The target was an antibiotic biosynthesis monooxygenase from Pseudomonadota.

Target sequence: MTCQVILDIRVKEALLEDFRSWMRRTLPETRAYDGCNNLYIVQNQDDPLALVVIEQWDTRLKYEKYLAWRTETGVVDELVAMLDGEPTFRFFDYFGV

Starting antibody Fv: VH: EVQLVESGGGLVQPGGSLRLSCAASGFTLSDYIMSWVRQAPGKGLEWVSVISRGGITNYADSVKGRFTISRHNSKNTLYLQMNSLRAEDTAVYYCARSNFGLDVWGQGTTVTVSS VL: DIVMTQSPSFLSASVGDRVTITCRASQGDIGIAAWYQQKPGKAPKLLIYAADDLASGVPSRFSGSGSGTEFTLTISSLQPEDFATYYCQQADWTPPSTFGQGTKLEIK

Folding the sequences together gives this model.
Amino acid sequence: MTCQVILDIRVKEALLEDFRSWMRRTLPETRAYDGCNNLYIVQNQDDPLALVVIEQWDTRLKYEKYLAWRTETGVVDELVAMLDGEPTFRFFDYFGV
Amino acid sequence: EVQLVESGGGLVQPGGSLRLSCAASGFTLSDYIMSWVRQAPGKGLEWVSVISRGGITNYADSVKGRFTISRHNSKNTLYLQMNSLRAEDTAVYYCARSNFGLDVWGQGTTVTVSS
Amino acid sequence: DIVMTQSPSFLSASVGDRVTITCRASQGDIGIAAWYQQKPGKAPKLLIYAADDLASGVPSRFSGSGSGTEFTLTISSLQPEDFATYYCQQADWTPPSTFGQGTKLEIK
């Protein structure tokens, strides 16, 4: 069963456009990573600095290995530097309805 | 051959300071996440500090404000500056390289904080 | 800080036995387990990284599994050189990485 990953982030106001460019540069490798089935980013209509990254992966472990790779290569550091507060990760199965 | 060698341990009084060094050979230290891990006598492993490839640092709560991790890239050496030492800081201190887990460890250097 | 709890803390077993050690994180967080073996007077040695990947030079009788908050180290057929203390570690990108309190594995 696939793993739905929800990543809630808040981007620093001054860095929103830098963040958009950064995501355009980094996401191709994410989408190509072993186990990534789908990924898109949505922006809160009432609070444009609040974003949600919605992902579907083969398994939770494959996502966790992917995130370890981004941590080891320094990409997570770059992400965190653009955020206001810490990201929140949640993991879901489909509910079957 | 990939190797880490710690030095700078010793006996120090409470409230004192000590600087540990960790010399890396066989790899470029700044290409990896590097950690300090300690082990008190008869106890388990305790993570102490980390420095990322980009130089972002983090510390265990027990040492925040007293310990500082740093590196010197041209010397290929990692450091741990330890200030305001306490008896509970007595341990063997290891440096370790991260490569999807702490895959290379030094032999450790012993710090004893005692009157 | 995330608390890593190993179970059991102490295990007595015979050569040839299958043994299992479990590590549980206090929060459902992003991280993967690494497993280490330590013999008295020696630095720890990496056995398993990324929950289930075997480190170089480690015998295939060692295996890892799990994701999220629960991880398992298994030794399929215990050998005399496997009597040691075992530690799990969960790397979390935000709070400091933490180790479990250890599992001492002794010969019965």
């Amino acid at each position: 069963m696939t793993c739905q990953v929800i990543l809630d982030i808040r981007v620093k106001e001054a860095l929103l456009e830098d963040f958009r460019s950064w995501m355009r540069r980094t996401l191709p490798e994410t989408r190509a990573y072993d186990g990534c089935n789908n990924l898109y980013i949505v922006q809160n209509q009432d609070d444009p600095l609040a974003l949600v990254v919605i992902e579907q992966w083969d398994t939770r472990l494959k996502y966790e290995k992917y995130l370890a790779w981004r941590t080891e290569t320094g990409v997570v550091d770059e992400l965190v530097a653009m955020l206001d507060g810490e990201p929140t990760f949640r993991f879901f199965d489909y509910f079957g309805v | 051959e990939v190797q880490l060698v710690e030095s700078g341990g010793g006996l120090v009084q409470p409230g004192g300071s000590l600087r540990l060094s960790c010399a890396a050979s066989g790899f470029t230290l700044s290409d990896y996440i590097m950690s300090w891990v300690r082990q008190a006598p008869g106890k388990g492993l305790e993570w102490v500090s980390v420095i990322s490839r980009g130089g972002i640092t983090n510390y265990a709560d027990s040492v925040k404000g007293r310990f500082t991790i740093s590196r010197h890239n041209s010397k290929n050496t990692l450091y741990l500056q330890m200030n305001s030492l306490r008896a509970e800081d007595t341990a063997v201190y290891y440096c370790a390289r991260s490569n999807f887990g702490l895959d290379v460890w030094g032999q450790g250097t012993t710090v004893t904080v005692s009157s | 800080d995330i608390v890593m709890t190993q179970s059991p803390s102490f295990l007595s077993a015979s050569v040839g036995d299958r043994v299992t050690i479990t590590c549980r994180a206090s929060q459902g967080d992003i991280g993967i387990a690494a497993w280490y073996q330590q013999k008295p007077g020696k630095a720890p040695k990496l056995l398993i990284y990324a929950a289930d990947d075997l480190a170089s030079g480690v015998p295939s009788r060692f295996s890892g599994s799990g994701s999220g908050t629960e991880f398992t180290l298994t030794i399929s057929s215990l050998q005399p050189e496997d009597f040691a203390t075992y530690y799990c570690q969960q790397a979390d990108w935000t709070p400091p990485s933490t180790f479990g309190q250890g599992t001492k594995l002794e010969i019965k």

Every structure and binding outcome here was predicted from models of the complex, not measured.

## Variant 1

L:W93→E replaced a CDR-L3 tryptophan that lay against target residues L67, V76, V80, P87 and F89. (H: and L: mark the antibody's sequentially numbered heavy and light chains; target residues have no prefix.) The variant was expected to be a far weaker binder than the start, which remained the working design. It could not be placed reliably on the target, probably because a charged glutamate suited this hydrophobic patch poorly.

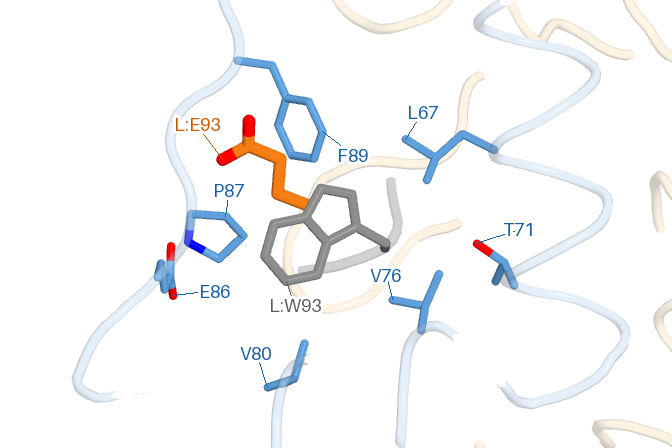
L:W93→E overlaid on the earlier pose, with the old side chain gray, the new one orange, and target residues including L67, V76 and F89 blue. Dashes in these pictures mark polar contacts in a single prediction; a bond that most other predictions lack is treated as absent in the text.

## Variant 2

In CDR-L2, L:D52→G removed an aspartate that formed a salt bridge with K65. A much weaker binder was predicted. No dependable pose emerged; losing the charge pair, or loosening the loop with glycine, may have been responsible.

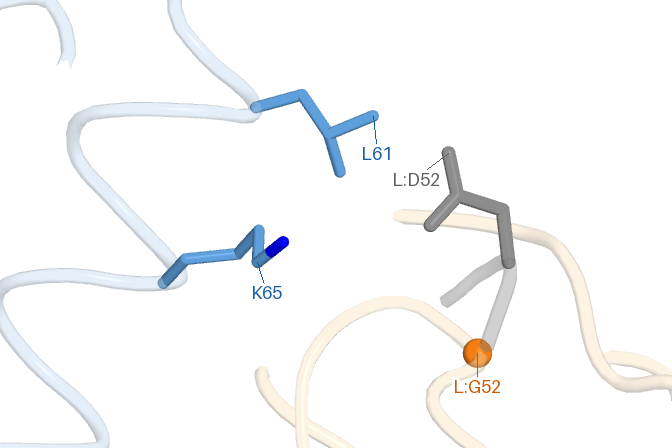
L:D52→G beside target L61 and K65.

## Variant 3

H:N99→Y enlarged a CDR-H3 residue that only grazed E72. This variant was expected to bind more weakly than the working design. Its placement was uncertain, leaving no contacts to explain the loss.

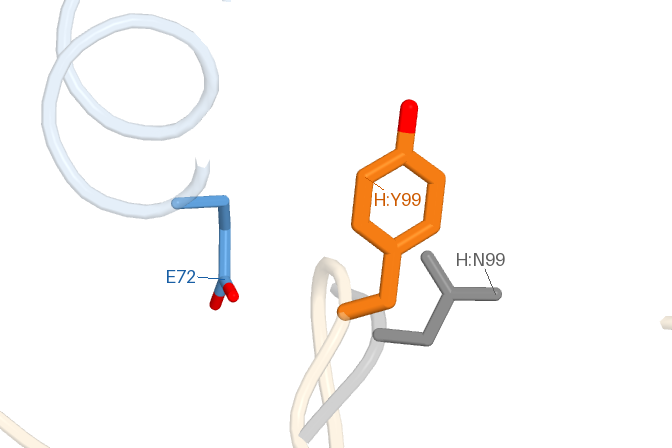
H:N99→Y near target E72.

## Variant 4

L:T94→E altered a CDR-L3 residue with no lasting target contact. The prediction was a weaker binder, with no trustworthy pose. An added negative charge may have been unwelcome near the acidic E86.

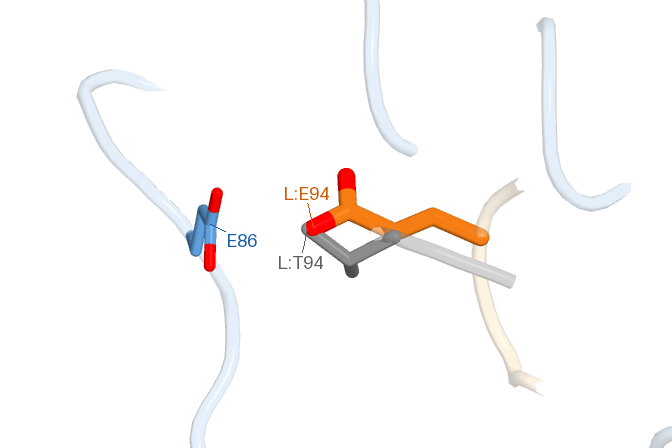
L:T94→E overlaid on the earlier pose, near target E86.

## Variant 5

H:N99→S, H:F100→K and L:G31→Y came together. In CDR-H3, H:N99 had brushed E72 and H:F100 had rested against A68, W69 and E72, while L:G31 in CDR-L1 had skimmed E64. The combination was expected to be a far weaker binder. The model settled on no clear pose. Losing the phenylalanine ring was a plausible cause, though no change was isolated.

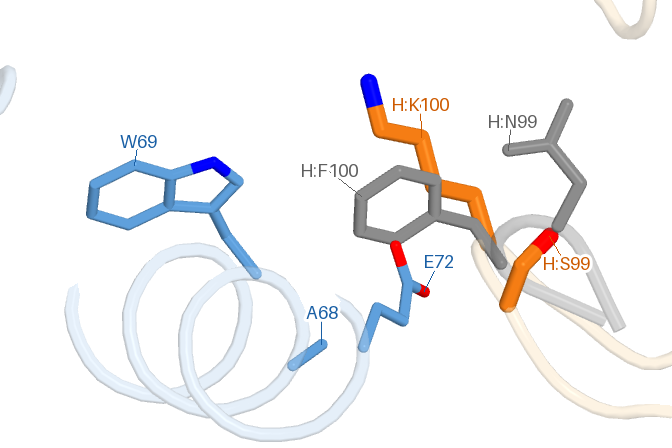
H:F100→K and H:N99→S with target A68, W69 and E72.

## Variant 6

H:G54→N added a side chain where a CDR-H2 glycine had scarcely reached D77. Expected to be a stronger binder, this became the working design. The asparagine formed a hydrogen bond to the backbone of G74, probably giving the heavy chain an extra anchor on that target loop.

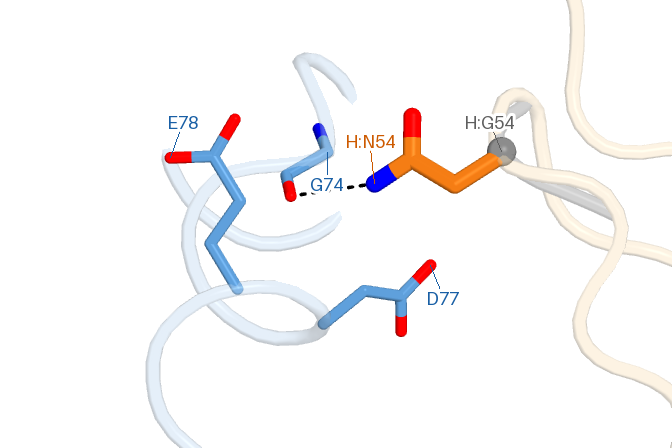
H:G54→N with target G74, D77 and E78.

## Variant 7

H:F100→R replaced the residue whose ring covered A68, W69 and E72 and whose backbone now hydrogen-bonded to E72. Predicted binding was weaker. The arginine hardly met E72, and hydrogen bonds from H:R53 to E72 and from L:G28 to R60 disappeared. A charge complementary to E72 apparently could not substitute for aromatic packing.

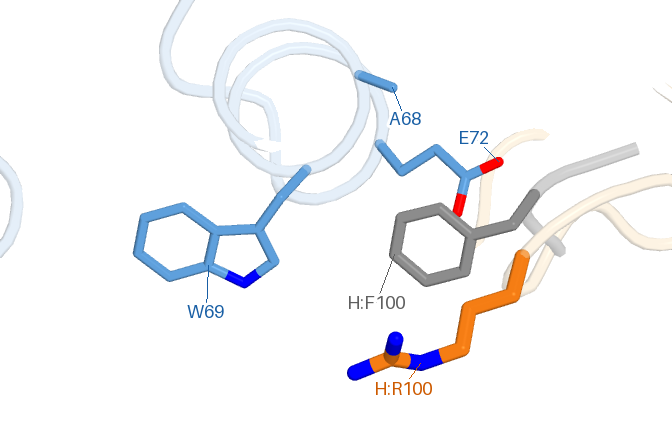
H:F100→R against target A68, W69 and E72.

## Variant 8

L:D29→I changed a CDR-L1 residue that hydrogen-bonded to R60 through its backbone. The variant was expected to be a stronger binder and was carried forward. Isoleucine kept that bond, while the H:R53 bond to E72, the L:G28 bond to R60 and the L:S67 contact with L61 were lost. The contacts did not explain the gain, though shedding a negative charge may have helped against an acidic target.

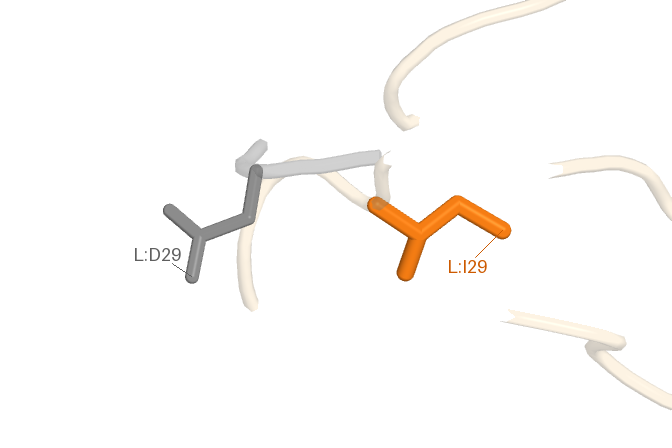
L:D29→I with the earlier binder overlaid on the new pose and no target residue close enough to draw.

## Variant 9

This variant combined H:S52→P, L:G31→S and L:D52→N. H:S52 in CDR-H2 had hydrogen-bonded to D77, L:G31 had grazed E64, and L:D52 had paired with K65. A far weaker binder was expected, and no reliable pose was found. Proline lacked the hydroxyl and asparagine the charge, so two polar anchors were probably lost at once.

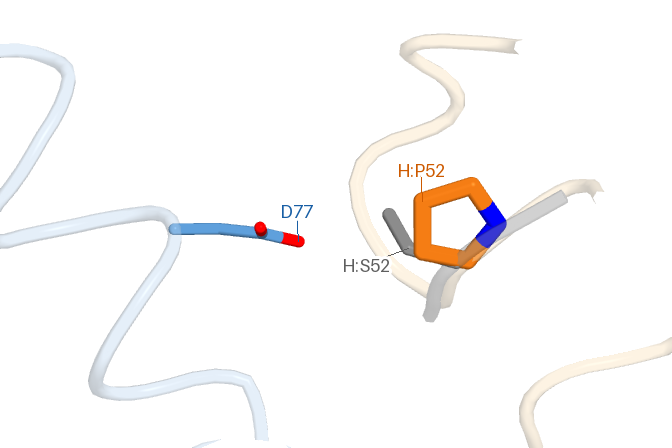
H:S52→P overlaid on the earlier pose, beside target D77.

## Variant 10

H:I56→V trimmed a CDR-H2 side chain that leaned on D77. The variant was expected to bind about as well as the working design, and was not adopted. Valine made the same contact, suggesting that isoleucine's extra carbon contributed little.

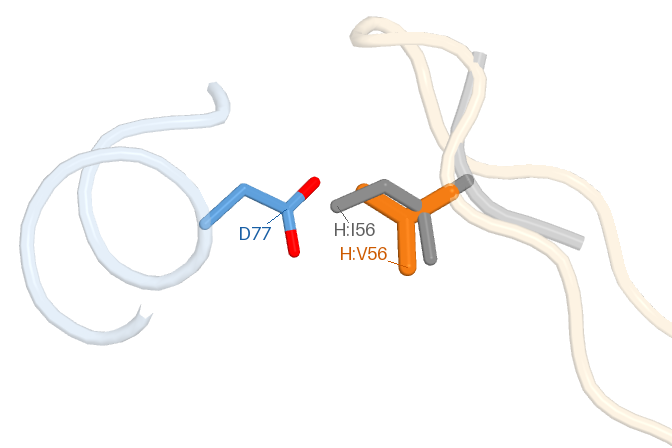
H:I56→V beside target D77.

## Variant 11

H:N99→A removed the amide from the residue at the fringe of E72. The result was expected to be a weaker binder. Alanine touched E72 just as lightly, so the contacts offered no explanation; an effect on the shape of CDR-H3 was possible.

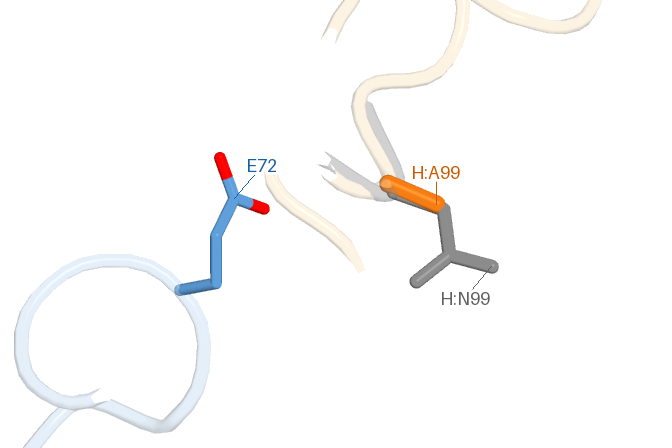
H:N99→A near target E72.

## Variant 12

H:I56→K, H:F100→Y and L:I30→H put more polar residues at three packing positions. H:I56 had met D77, H:F100 had covered A68, W69 and E72, and L:I30 in CDR-L1 had sat against F89 and F91. Modeled binding was far weaker.

Lysine only skimmed D77 and V80, tyrosine kept the ring's partners, and histidine reached L67 as well as both phenylalanines. H:N54 lost its bond to G74, although H:R53, L:S67 and L:G68 regained contacts. The lost bond or the cost of burying polar groups may have outweighed those gains.

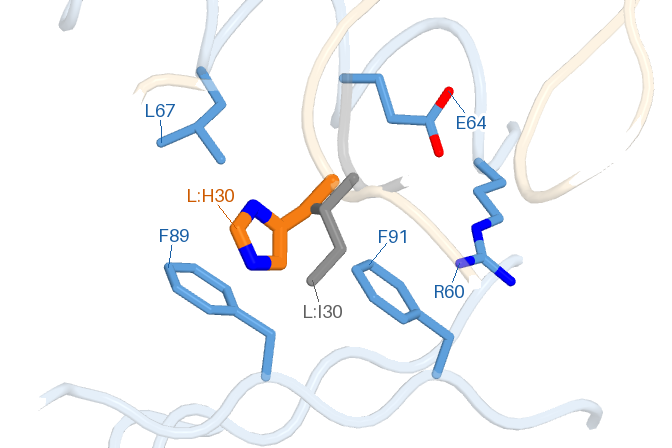
L:I30→H with target residues including L67, F89 and F91.

## Variant 13

H:I56→V returned alongside H:N99→R and L:I30→V. The old residues had, respectively, leaned on D77, brushed E72, and pressed against F89 and F91. This combination was expected to be a stronger binder, and all three changes entered the working design.

Each new residue kept its predecessor's contacts, and L:I32 gained one with K65. Since H:I56→V alone had been neutral, the benefit probably involved the other changes. Arginine may have complemented the nearby acidic surface, or valine fitted the aromatic patch more comfortably.

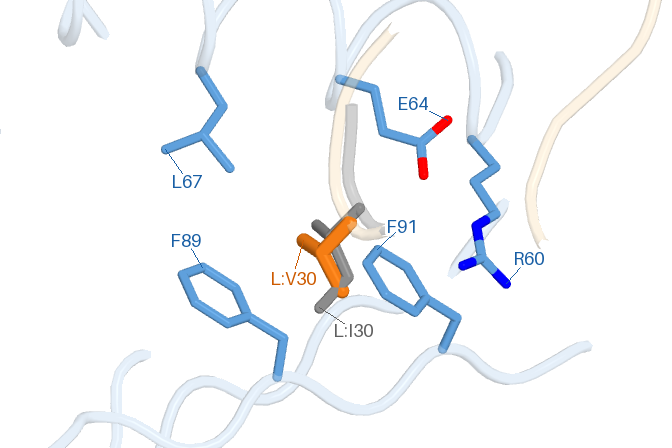
L:I30→V with target residues including L67, F89 and F91.

## Variant 14

H:S98→K, H:F100→M and L:V30→M were made together. H:S98 in CDR-H3 had hydrogen-bonded to E72, H:F100 had lain over A68, W69 and E72, and L:V30 had contacted F89 and F91. A much weaker binder was predicted. Lysine formed a salt bridge with E72, but H:M100 missed W69, and L:M30 left both phenylalanines and merely grazed E64. The new charge pair seemingly could not repay the lost hydrophobic packing.

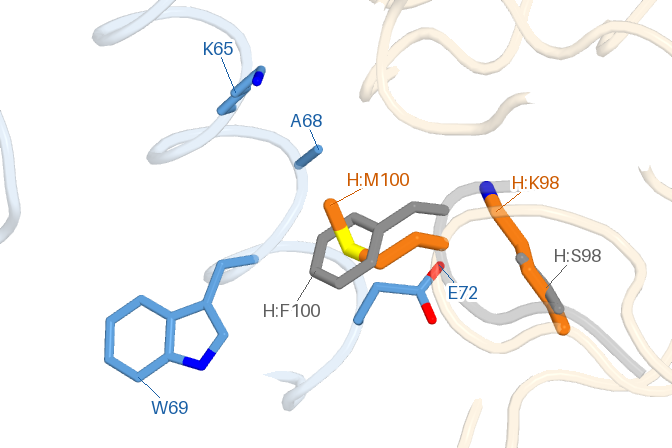
H:F100→M and H:S98→K with target K65, A68, W69 and E72.

## Variant 15

The next changes were H:N54→L, L:V30→W and L:W93→I. H:N54 had bonded to G74 and touched D77, L:V30 had met F89 and F91, and L:W93 had spanned its hydrophobic patch. The variant was expected to bind far more weakly, and its pose was unresolved. Leucine's inability to make the side-chain hydrogen bond, crowding at L:30 and reduced coverage at L:93 could each have contributed.

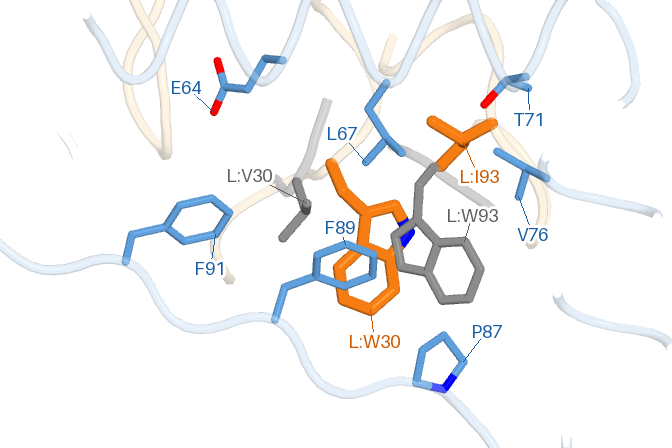
L:W93→I and L:V30→W with target residues including L67, V76, F89 and F91.

## Variant 16

L:P96→R replaced a CDR-L3 proline that made no consistent contact with the target. A stronger binder was expected, and the change was kept. Arginine made no steady contact either, but L:V30 gained L67 and L:S67 gained R60 and L61, while L:I32 lost K65. The benefit was probably indirect, through altered loop geometry or long-range attraction to the acidic target.

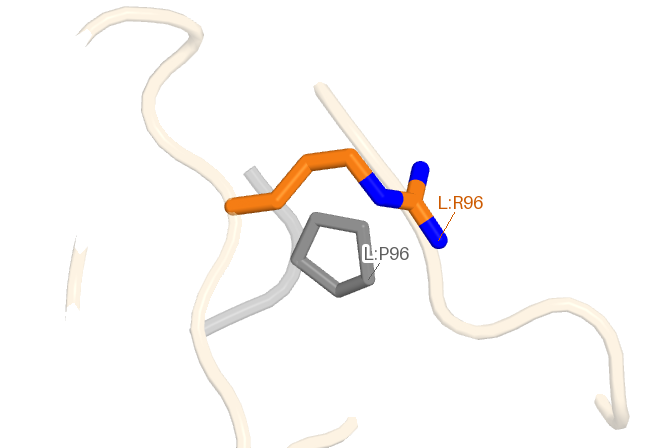
L:P96→R, with no target residue close enough to draw.

## Variant 17

L:W93→D put aspartate in place of the tryptophan, which now touched L67, V76, V80, E86, P87 and F89. The variant was expected to be a far weaker binder. As with glutamate, no credible pose remained, likely because a small acid could not cover the nonpolar surface and might repel E86.

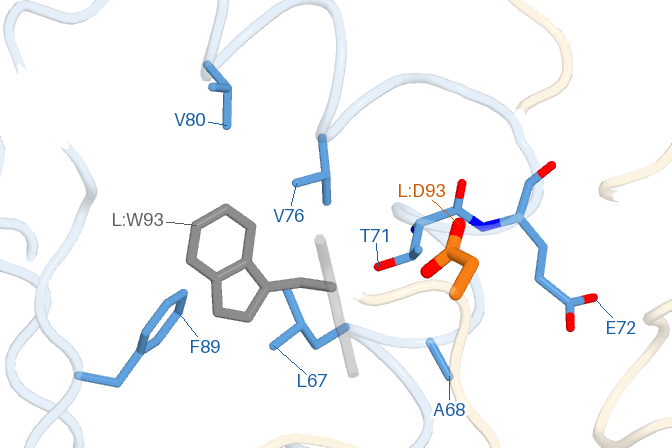
L:W93→D overlaid on the earlier pose, with target residues including L67, V76, V80 and F89.

## Variant 18

H:F100→M, L:I32→V and L:W93→S reduced three side chains. H:F100 had covered A68, W69 and E72, L:I32 in CDR-L1 had met E64 and A68, and L:W93 had occupied the patch around V76 and F89. The prediction was a far weaker binder.

Methionine retained A68, W69 and the backbone bond to E72, and valine touched E64 and K65. Serine held no stable contact, and H:S98 lost its bond to E72. Removing the tryptophan was a likely contributor, though its share could not be separated.

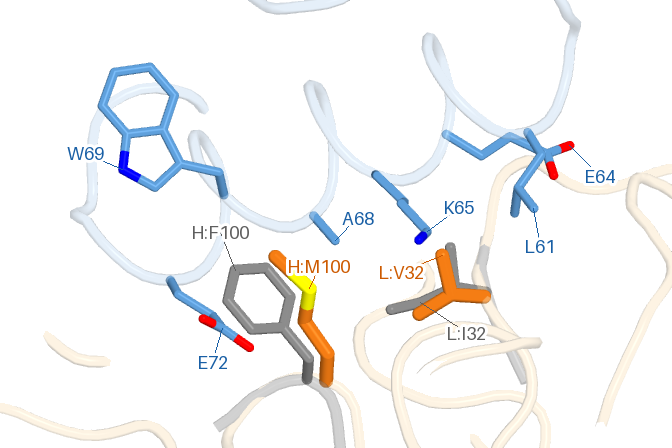
H:F100→M and L:I32→V with target residues including E64, K65, A68, W69 and E72.

## The final design

Variant 16 was the best overall, carrying H:G54→N, H:I56→V, H:N99→R, L:D29→I, L:I30→V and L:P96→R. It was expected to be a far stronger binder than the start, and its interface was modeled with confidence.

Final sequence: VH: EVQLVESGGGLVQPGGSLRLSCAASGFTLSDYIMSWVRQAPGKGLEWVSVISRNGVTNYADSVKGRFTISRHNSKNTLYLQMNSLRAEDTAVYYCARSRFGLDVWGQGTTVTVSS VL: DIVMTQSPSFLSASVGDRVTITCRASQGIVGIAAWYQQKPGKAPKLLIYAADDLASGVPSRFSGSGSGTEFTLTISSLQPEDFATYYCQQADWTPRSTFGQGTKLEIK

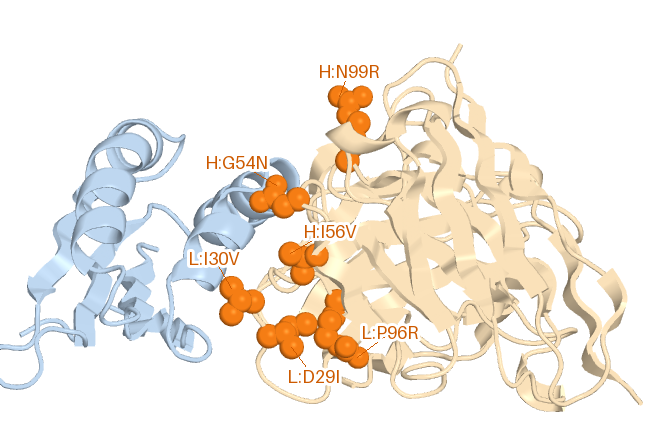
The final complex, with the target pale blue, the binder pale orange and the changed side chains as orange spheres.

The predictions favored two aromatic anchors: tryptophan at L:93 on the patch formed by L67, V76, V80, P87 and F89, and phenylalanine at H:100 over A68, W69 and E72. Compact, branched hydrophobic residues suited L:30, against F89 and F91, and H:56, beside D77.

Around these, the models favored short polar side chains: serines at H:52 and H:98 for D77 and E72, asparagine at H:54 for the G74 backbone, and aspartates at L:52 and L:53 for K65. At the periphery, three of the gains made the antibody's net charge more positive, through L:29, H:99 and L:96, although charge was never shown to be the cause.

The predictions argued against acids at L:93 or L:94, arginine at H:100, alanine or tyrosine at H:99, and loss of the L:52 aspartate. They favored keeping the aromatic anchors and polar pairs intact while refining the edges of the interface.